# Reading a nanobody's interface with a plasmid stabilization protein

The starting design is a nanobody that lays its long CDR3 loop across the helices of a Methylomonas plasmid stabilization protein.

Target: MVIWTPRARTDLKAIHDYIAQDSPLTAKRIIRELIQKTDSLLVSPYLGKKVPEFEQQELREIGVHSWRIIYQIKFNQAYVVTVVHKRRDFKNSDLSIDQ

Starting design: EVQLLESGGGEVQPGGSLRLSCAASGFTVSTHAMSWYRQAPGKQREWVSTILSDGSTYYAESVKGRFTISRDNAKNTLYLQMSSLRAEDTAVYYCAAKVWRVDWDNFNLDLNTIYWGQGTLVTVKP

This is the structural model for those sequences.
């Protein structure tokens, strides 16, 4: 089972709205691809690599294009916690280095 | 309305073969992950096989090499070809789909709903 948390759903809306300012069709395509990519976690929940920033929380990630889908395994099920852009500046901002 | 209707179950001798079908309506099989599960009497439902939207297939260890999952996009139908059947394969087999939907006007996401068929019984005689 792959479960999308309320936070991850809010992230999808934010991603959609940001892209849709320039291209509504691209926004919809990206959202569909993000959803479909998590289907692999139905059968292989440990497929994603561990997230180094939050090792103690046992978070894992899979990628599609420029996006990281961050999930956690509970009761042998994948819980999608958040979806974030993988560019270095955004990752550094999450660590509070350059922001 | 999403519906999944399994068929093709029956009685078979050990070593025999059956093909299960799951006719889907209310969504497109080719754009969703589709799975087979089974439940033997007195046991918990167990995963058997999954086909993903990209066509990749996955199998429980207990059925690898004996079962093949496939789909026919024109018929909107999922299949499970079972061969070399054993007594321990006796179970009710269920088709399952994780059907995601997006209401773009309200950005309302239905991402966590699993739909189940009612099942088809496979009995492998002793």
């Amino acid at each position: 089972m792959v479960i999308w948390t309320p936070r991850a759903r809010t992230d999808l809306k934010a991603i959609h709205d940001y892209i849709a300012q320039d291209s509504p069709l691209t926004a919809k395509r990206i959202i569909r691809e993000l959803i479909q990519k998590t289907d692999s976690l139905l059968v292989s929940p440990y497929l994603g690599k561990k997230v180094p920033e939050f090792e103690q929380q046992e978070l894992r990630e899979i990628g599609v294009h420029s996006w990281r889908i961050i999930y956690q395994i509970k009761f042998n099920q994948a819980y999608v916690v958040t979806v974030v852009h993988k560019r270095r500046d955004f990752k550094n901002s999450d660590l509070s280095i350059d922001q | 309305e999403v519906q999944l209707l399994e068929s093709g179950g029956g009685e078979v001798q050990p070593g025999g073969s059956l093909r299960l079908s799951c006719a889907a309506s209310g969504f497109t099989v080719s754009t969703h992950a589709m799975s087979w599960y089974r439940q033997a009497p007195g046991k918990q439902r167990e995963w058997v096989s999954t086909i993903l939207s990209d066509g990749s297939t996955y199998y429980a260890e207990s059925v690898k090499g004996r079962f093949t999952i496939s789909r026919d996009n024109a018929k909107n139908t999922l299949y499970l070809q079972m061969s070399s059947l054993r007594a321990e394969d006796t179970a009710v087999y269920y088709c399952a789909a994780k059907v995601w939907r997006v209401d773009w006007d309200n950005f309302n996401l239905d991402l966590n709903t699993i739909y189940w068929g009612q099942g088809t019984l496979v009995t492998v005689k002793p």

Numbering is sequential along each chain, with no antibody scheme. CDR3 covers target Leu12, Ile31 and Ile35, while binder Trp47, Thr50 and Tyr58 gather around target Val43. All structures and outcomes here are computed, and none is confirmed by experiment. Each candidate is built from the best design so far, called the parent, and compared with it.

## 1. N112V/I114F

In CDR3, Asn112 touches target Ile3, and Ile114 touches target Met1. Where does N112V/I114F stand against the parent?

Prediction: Level, so the parent stays. Val112 only grazes target Met1, and Phe114 target Leu42, suggesting that neither hydrophobic side chain finds much to cover.

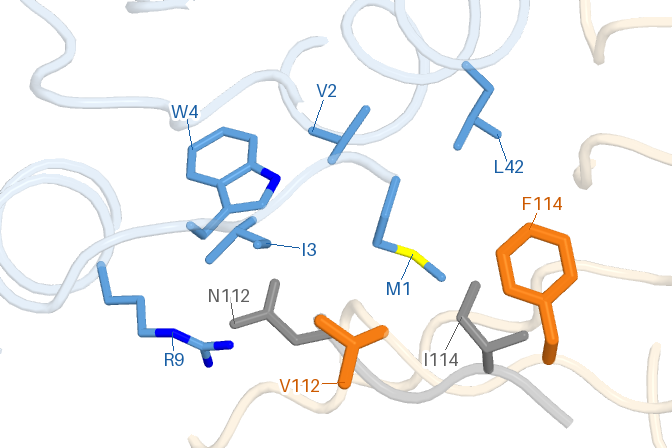
N112V/I114F near target Met1, Ile3 and Leu42, with old side chains gray, new ones orange and target residues blue. Only one of the repeated predictions is pictured each time, with dashes for its possible hydrogen bonds; the text follows the consensus of the predictions, so the two can differ.

## 2. F107H/I114L

CDR3's Phe107 rests on target Leu12, Lys13 and His16, and Ile114 on target Met1. Does F107H/I114L improve recognition?

Prediction: No, recognition is about the same, and the parent stays. Leu114 keeps its contact, while His107 merely brushes target Lys13. Binder Trp104 now reaches that lysine, perhaps compensating.

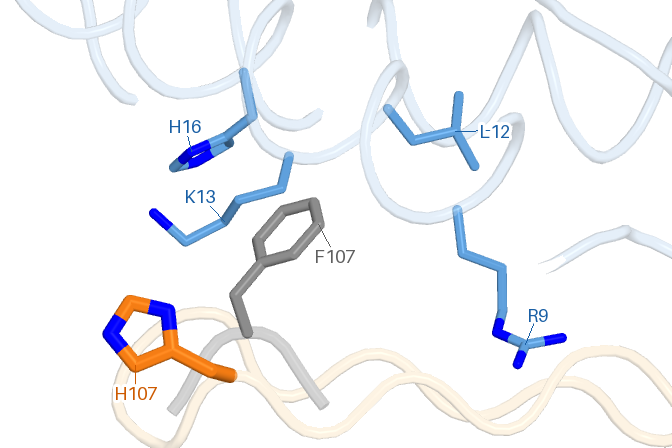
F107H beside target Leu12, Lys13 and His16.

## 3. W100H/V102I

In CDR3, Trp100 lies against target Arg32, Ile35 and Gln36, while Val102 hardly reaches target Ile35. Is W100H/V102I a better binder?

Prediction: Yes, it is better and becomes the parent. His100 keeps target Ile35 and hydrogen-bonds to target Asp39, while the longer Ile102 settles against the same isoleucine. Either the polar pairing or the fuller packing could be responsible.

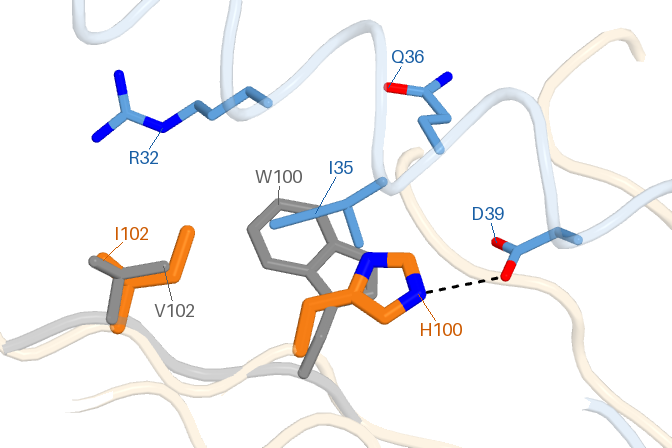
W100H/V102I beside target Arg32, Ile35 and Asp39.

## 4. T31R/L52H

CDR1's Thr31 skims target Gln36 and Asp39, and CDR2's Leu52 leans on target Asp39 and Ser40. How does T31R/L52H affect binding?

Prediction: Negative. The parent stays. Arg31 only skims target Gln36, and His52 keeps leucine's partners, so these contacts leave the decline unexplained.

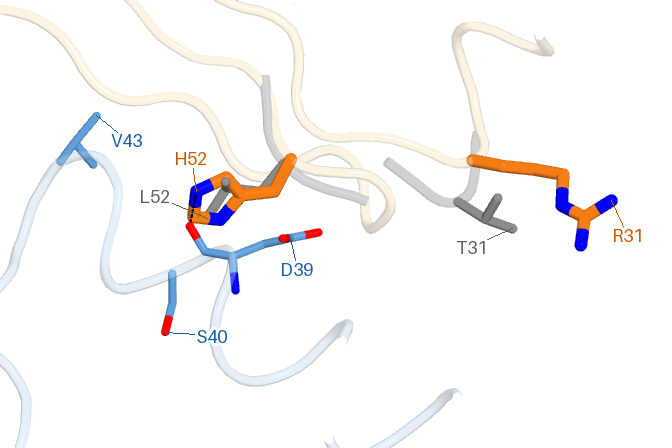
T31R/L52H near target Asp39, Ser40 and Val43.

## 5. V99S/W104F

In CDR3, Val99 has no lasting contact, while Trp104 covers target His16, Lys28, Ile31 and Arg32. Does V99S/W104F enhance binding?

Prediction: No, binding is essentially unaltered, and the parent stays. Ser99 is also unengaged. Phe104 covers the same residues as tryptophan, so a smaller aromatic ring seems sufficient.

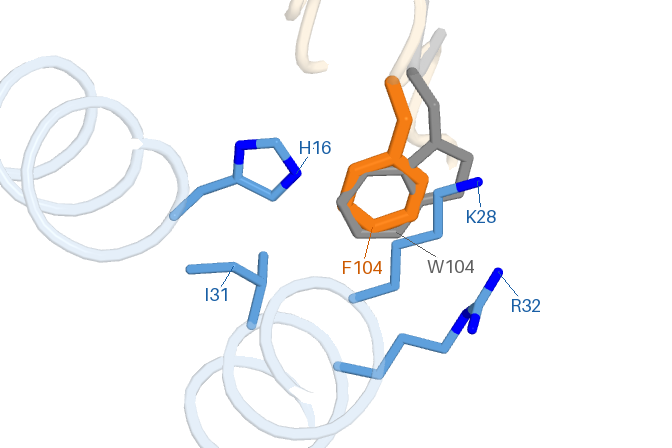
W104F among target His16, Lys28, Ile31 and Arg32.

## 6. S53T/I102R

CDR2's Ser53 hydrogen-bonds to target Gln36, and CDR3's Ile102 sits on target Ile35. Does S53T/I102R hurt binding?

Prediction: Yes, binding suffers greatly, and both replacements are dropped. Thr53 loses touch with the target. Arg102 leaves target Ile35 and brings its positive charge near target Arg32. Repulsion, lost packing and the missing hydrogen bond may all contribute.

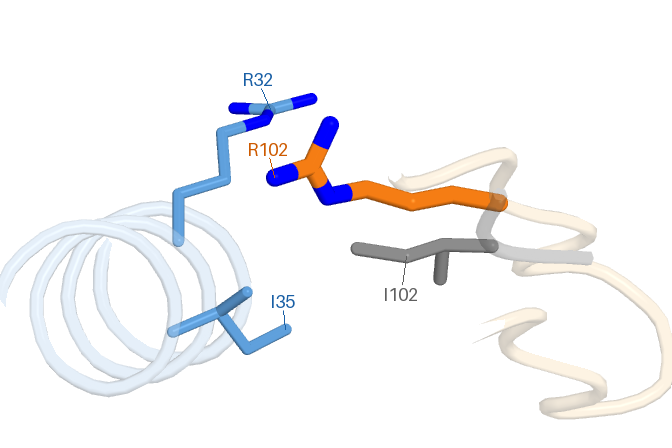
I102R beside target Arg32 and Ile35.

## 7. H100Q/F107I

Binder His100 touches target Ile35 and hydrogen-bonds to Asp39; binder Phe107 covers target Leu12, Lys13 and His16. Where does H100Q/F107I stand?

Prediction: Far behind the parent, which stays. Gln100 lacks the bond to target Asp39, and Ile107 no longer reaches target Leu12. Geometry probably matters beyond simply being polar or hydrophobic, though the two effects cannot be separated.

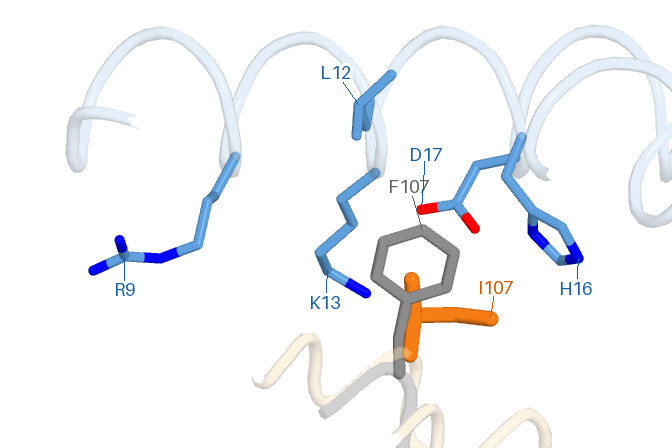
F107I beside target Leu12, Lys13 and His16.

## 8. Y58F/I102D

CDR2's Tyr58 meets target Val43, and CDR3's Ile102 meets target Ile35. Does Y58F/I102D improve recognition?

Prediction: No, recognition worsens sharply, and the parent stays. Phe58 keeps its contact. Asp102 trades target Ile35 for a salt bridge with target Arg32, and binder His100 loses its hydrogen bond. The charge pair apparently cannot repay these losses.

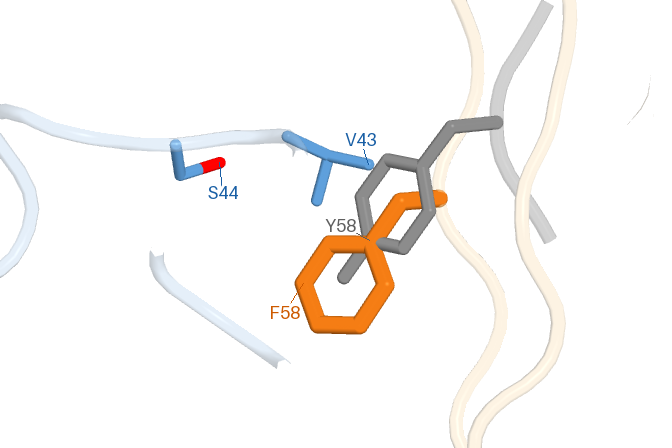
Y58F beside target Val43 and Ser44.

## 9. F107G/L111Q

In CDR3, Phe107 covers target Leu12, Lys13 and His16, and Leu111 nestles against target Trp4 and Ile35. Is F107G/L111Q a better binder?

Prediction: No, it is much poorer and is discarded. Gly107, lacking a side chain, holds no contact, and polar Gln111 keeps only target Trp4. Lost hydrophobic packing is the likely cost.

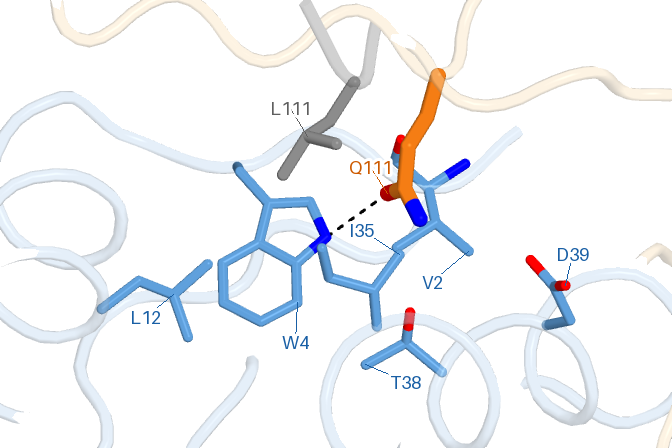
L111Q near target Trp4, Leu12 and Ile35.

## 10. K98L/W104F

CDR3's Lys98 hydrogen-bonds to the backbone of target Val2, and Trp104 covers target His16, Lys28, Ile31 and Arg32. What is the effect of K98L/W104F?

Prediction: Positive, and this becomes the parent. Leu98 lies against target Asp39 and Leu42, while Phe104 keeps tryptophan's partners. Since V99S/W104F is neutral, leucine's packing is a plausible cause, but neither replacement is tested alone.

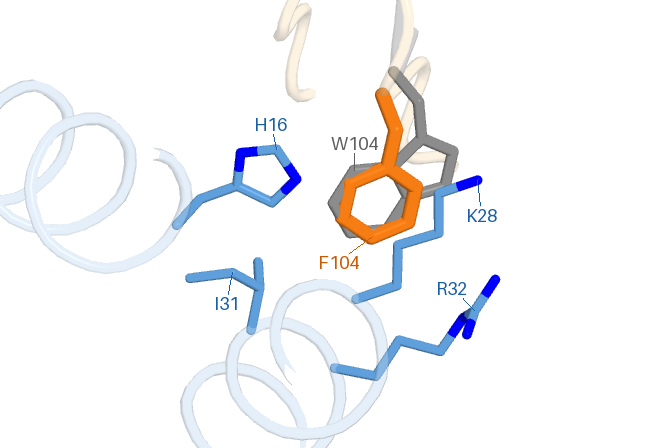
W104F with target His16, Lys28, Ile31 and Arg32.

## 11. T31R/L52H

In this parent, binder Thr31 makes a backbone hydrogen bond to target Gln36, and binder Leu52 touches target Asp39 and Ser40. Does T31R/L52H enhance binding here?

Prediction: No, binding is diminished, and the parent stays. Both new residues keep those contacts, but binder Thr50 leaves target Val43, hinting at a shift in CDR2.

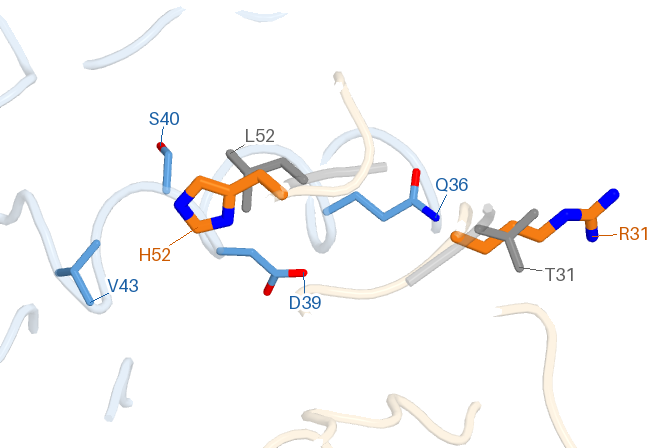
T31R/L52H near target Gln36, Asp39 and Ser40.

## 12. L52H/D110E

Binder Leu52 touches target Asp39 and Ser40, while CDR3's Asp110 has no stable partner on the target. Does L52H/D110E hurt binding?

Prediction: Yes, binding suffers, and the parent stays. His52 keeps leucine's contacts, Glu110 makes none, and binder Thr50 again leaves target Val43. L52H is common to three declines, so histidine probably fits less well than leucine.

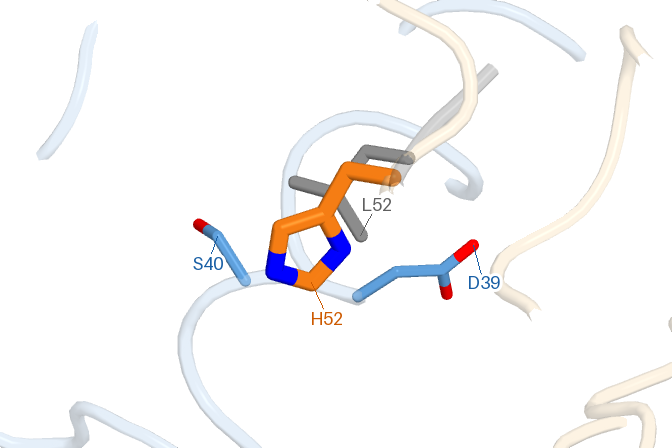
L52H beside target Asp39 and Ser40.

## 13. A33W/L109D

CDR1's Ala33 sits against target Asp39. CDR3's Leu109 meets target Arg9 through packing and a backbone hydrogen bond. Where does A33W/L109D stand?

Prediction: Far behind the parent, which stays. The modelled placement is too uncertain to give contacts. Tryptophan may be too bulky for alanine's space, or aspartate too polar for leucine's, but both are conjecture.

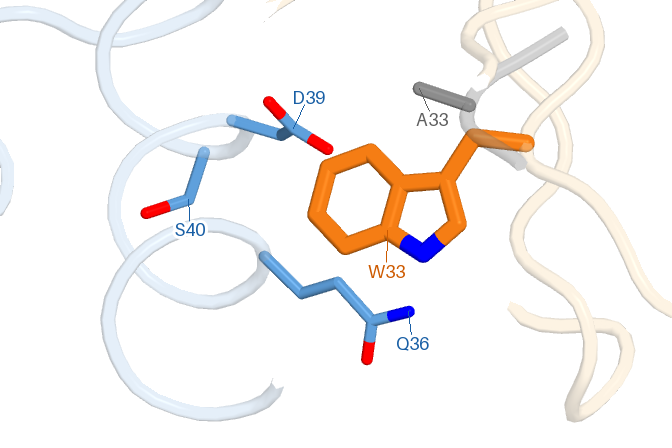
A33W near target Gln36, Asp39 and Ser40.

## 14. L98N/F107Y

Binder Leu98 touches target Asp39 and Leu42; binder Phe107 covers target Leu12, Lys13, His16 and Ile31. Does L98N/F107Y improve recognition?

Prediction: No, recognition worsens, and the parent stays. Asn98 keeps only target Leu42. Tyr107 hydrogen-bonds to the target backbone at Leu12 and Lys13 but loses Ile31. The added bonds seem not to offset the lost packing.

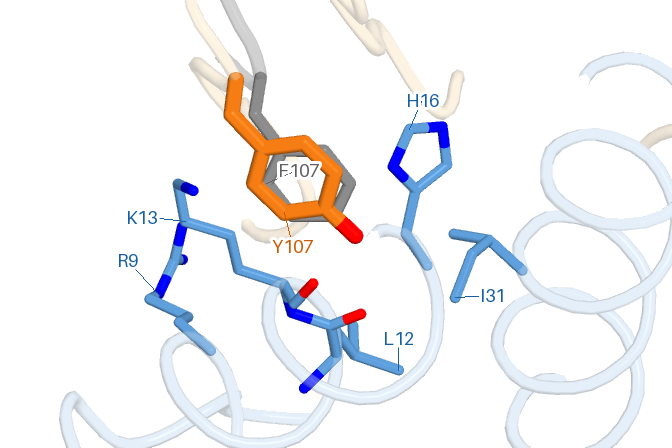
F107Y beside target Leu12, Lys13, His16 and Ile31.

## 15. T50R/F104E

CDR2's Thr50 touches target Val43, and CDR3's Phe104 covers target His16, Lys28, Ile31 and Arg32. Is T50R/F104E a better binder?

Prediction: No, it is far poorer and is discarded. Arg50 scarcely reaches target Val43. Glu104 forms a salt bridge with target Arg32 but abandons His16 and Ile31. Binder Ala33 and Trp47 also lose contacts, suggesting wider loosening.

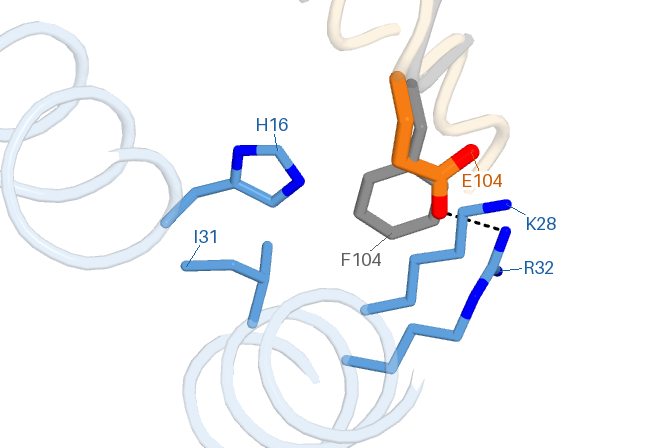
F104E among target His16, Lys28, Ile31 and Arg32.

## 16. I102Y/L111D

Binder Ile102 rests on target Arg32 and Ile35, and binder Leu111 on target Trp4 and Ile35. What is the effect of I102Y/L111D?

Prediction: Strongly negative, so the parent stays. Tyr102 meets target Ile31 and Ile35, possibly crowding binder Phe107, which loses target Leu12 and Ile31. Asp111 swaps its hydrophobic contacts for a salt bridge with target Arg9, probably a poor exchange.

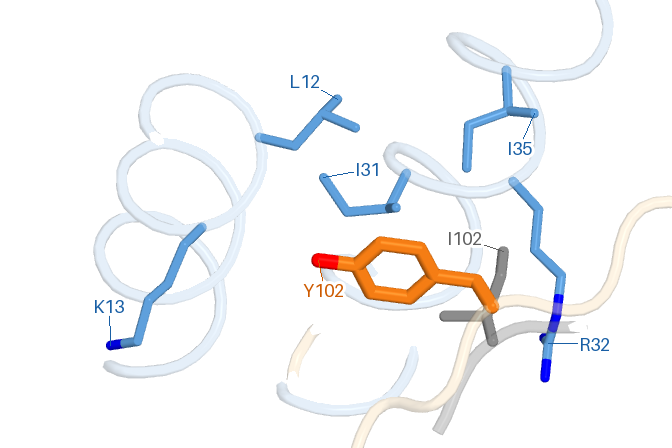
I102Y near target Ile31, Arg32 and Ile35.

## 17. H32A/D110E

Neither CDR1's His32 nor CDR3's Asp110 touches the target consistently. Does H32A/D110E hurt binding?

Prediction: No, it actually helps, and both replacements are kept. Ala32 and Glu110 make no lasting contact either, so the contacts do not explain the gain.

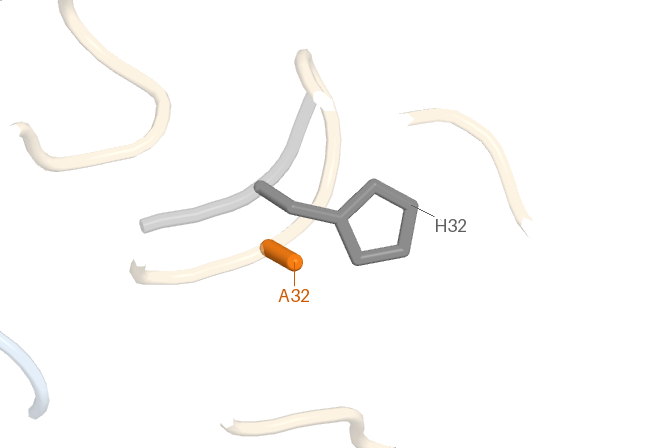
H32A, with no target residue near enough to draw.

## What this target wants

The best design is candidate 17, carrying H32A/K98L/W100H/V102I/W104F/D110E. It is predicted to bind far better than the start, with a confidently modelled interface.

Final design: EVQLLESGGGEVQPGGSLRLSCAASGFTVSTAAMSWYRQAPGKQREWVSTILSDGSTYYAESVKGRFTISRDNAKNTLYLQMSSLRAEDTAVYYCAALVHRIDFDNFNLELNTIYWGQGTLVTVKP

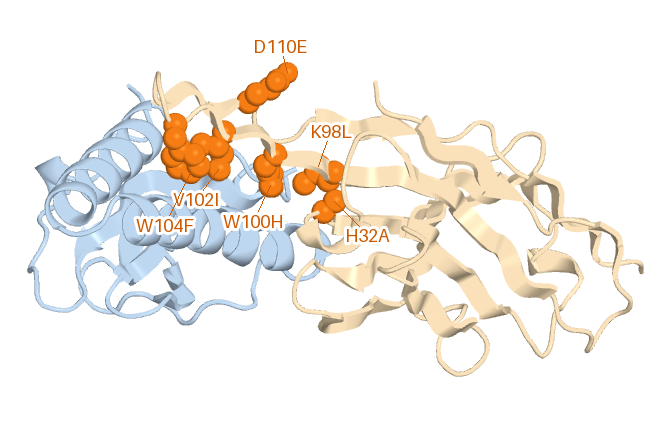
The final complex, with the target pale blue, the binder pale orange and side chains that differ from the start as orange spheres.

Because replacements come in pairs, preferences at single positions are inferences. The predictions favor a largely hydrophobic CDR3: Ile102 and Leu111 around target Ile35, an aromatic ring at binder position 104 over target His16 and Ile31, and Phe107 on target Leu12, although histidine appears tolerated there. Binder His100 supplies a hydrogen bond to target Asp39, and binder Leu109 meets target Arg9. Leucine seems useful at binder position 98, though its contacts do not persist in the final model.

Outside CDR3, the predictions favor keeping small Ala33 and aliphatic Leu52 by target Asp39, and binder Trp47, Thr50 and Tyr58 around target Val43. They disfavor histidine at binder position 52 and charges at 102, 104 or 111: every candidate that trades packing for a salt bridge with a target arginine is predicted to fare far worse.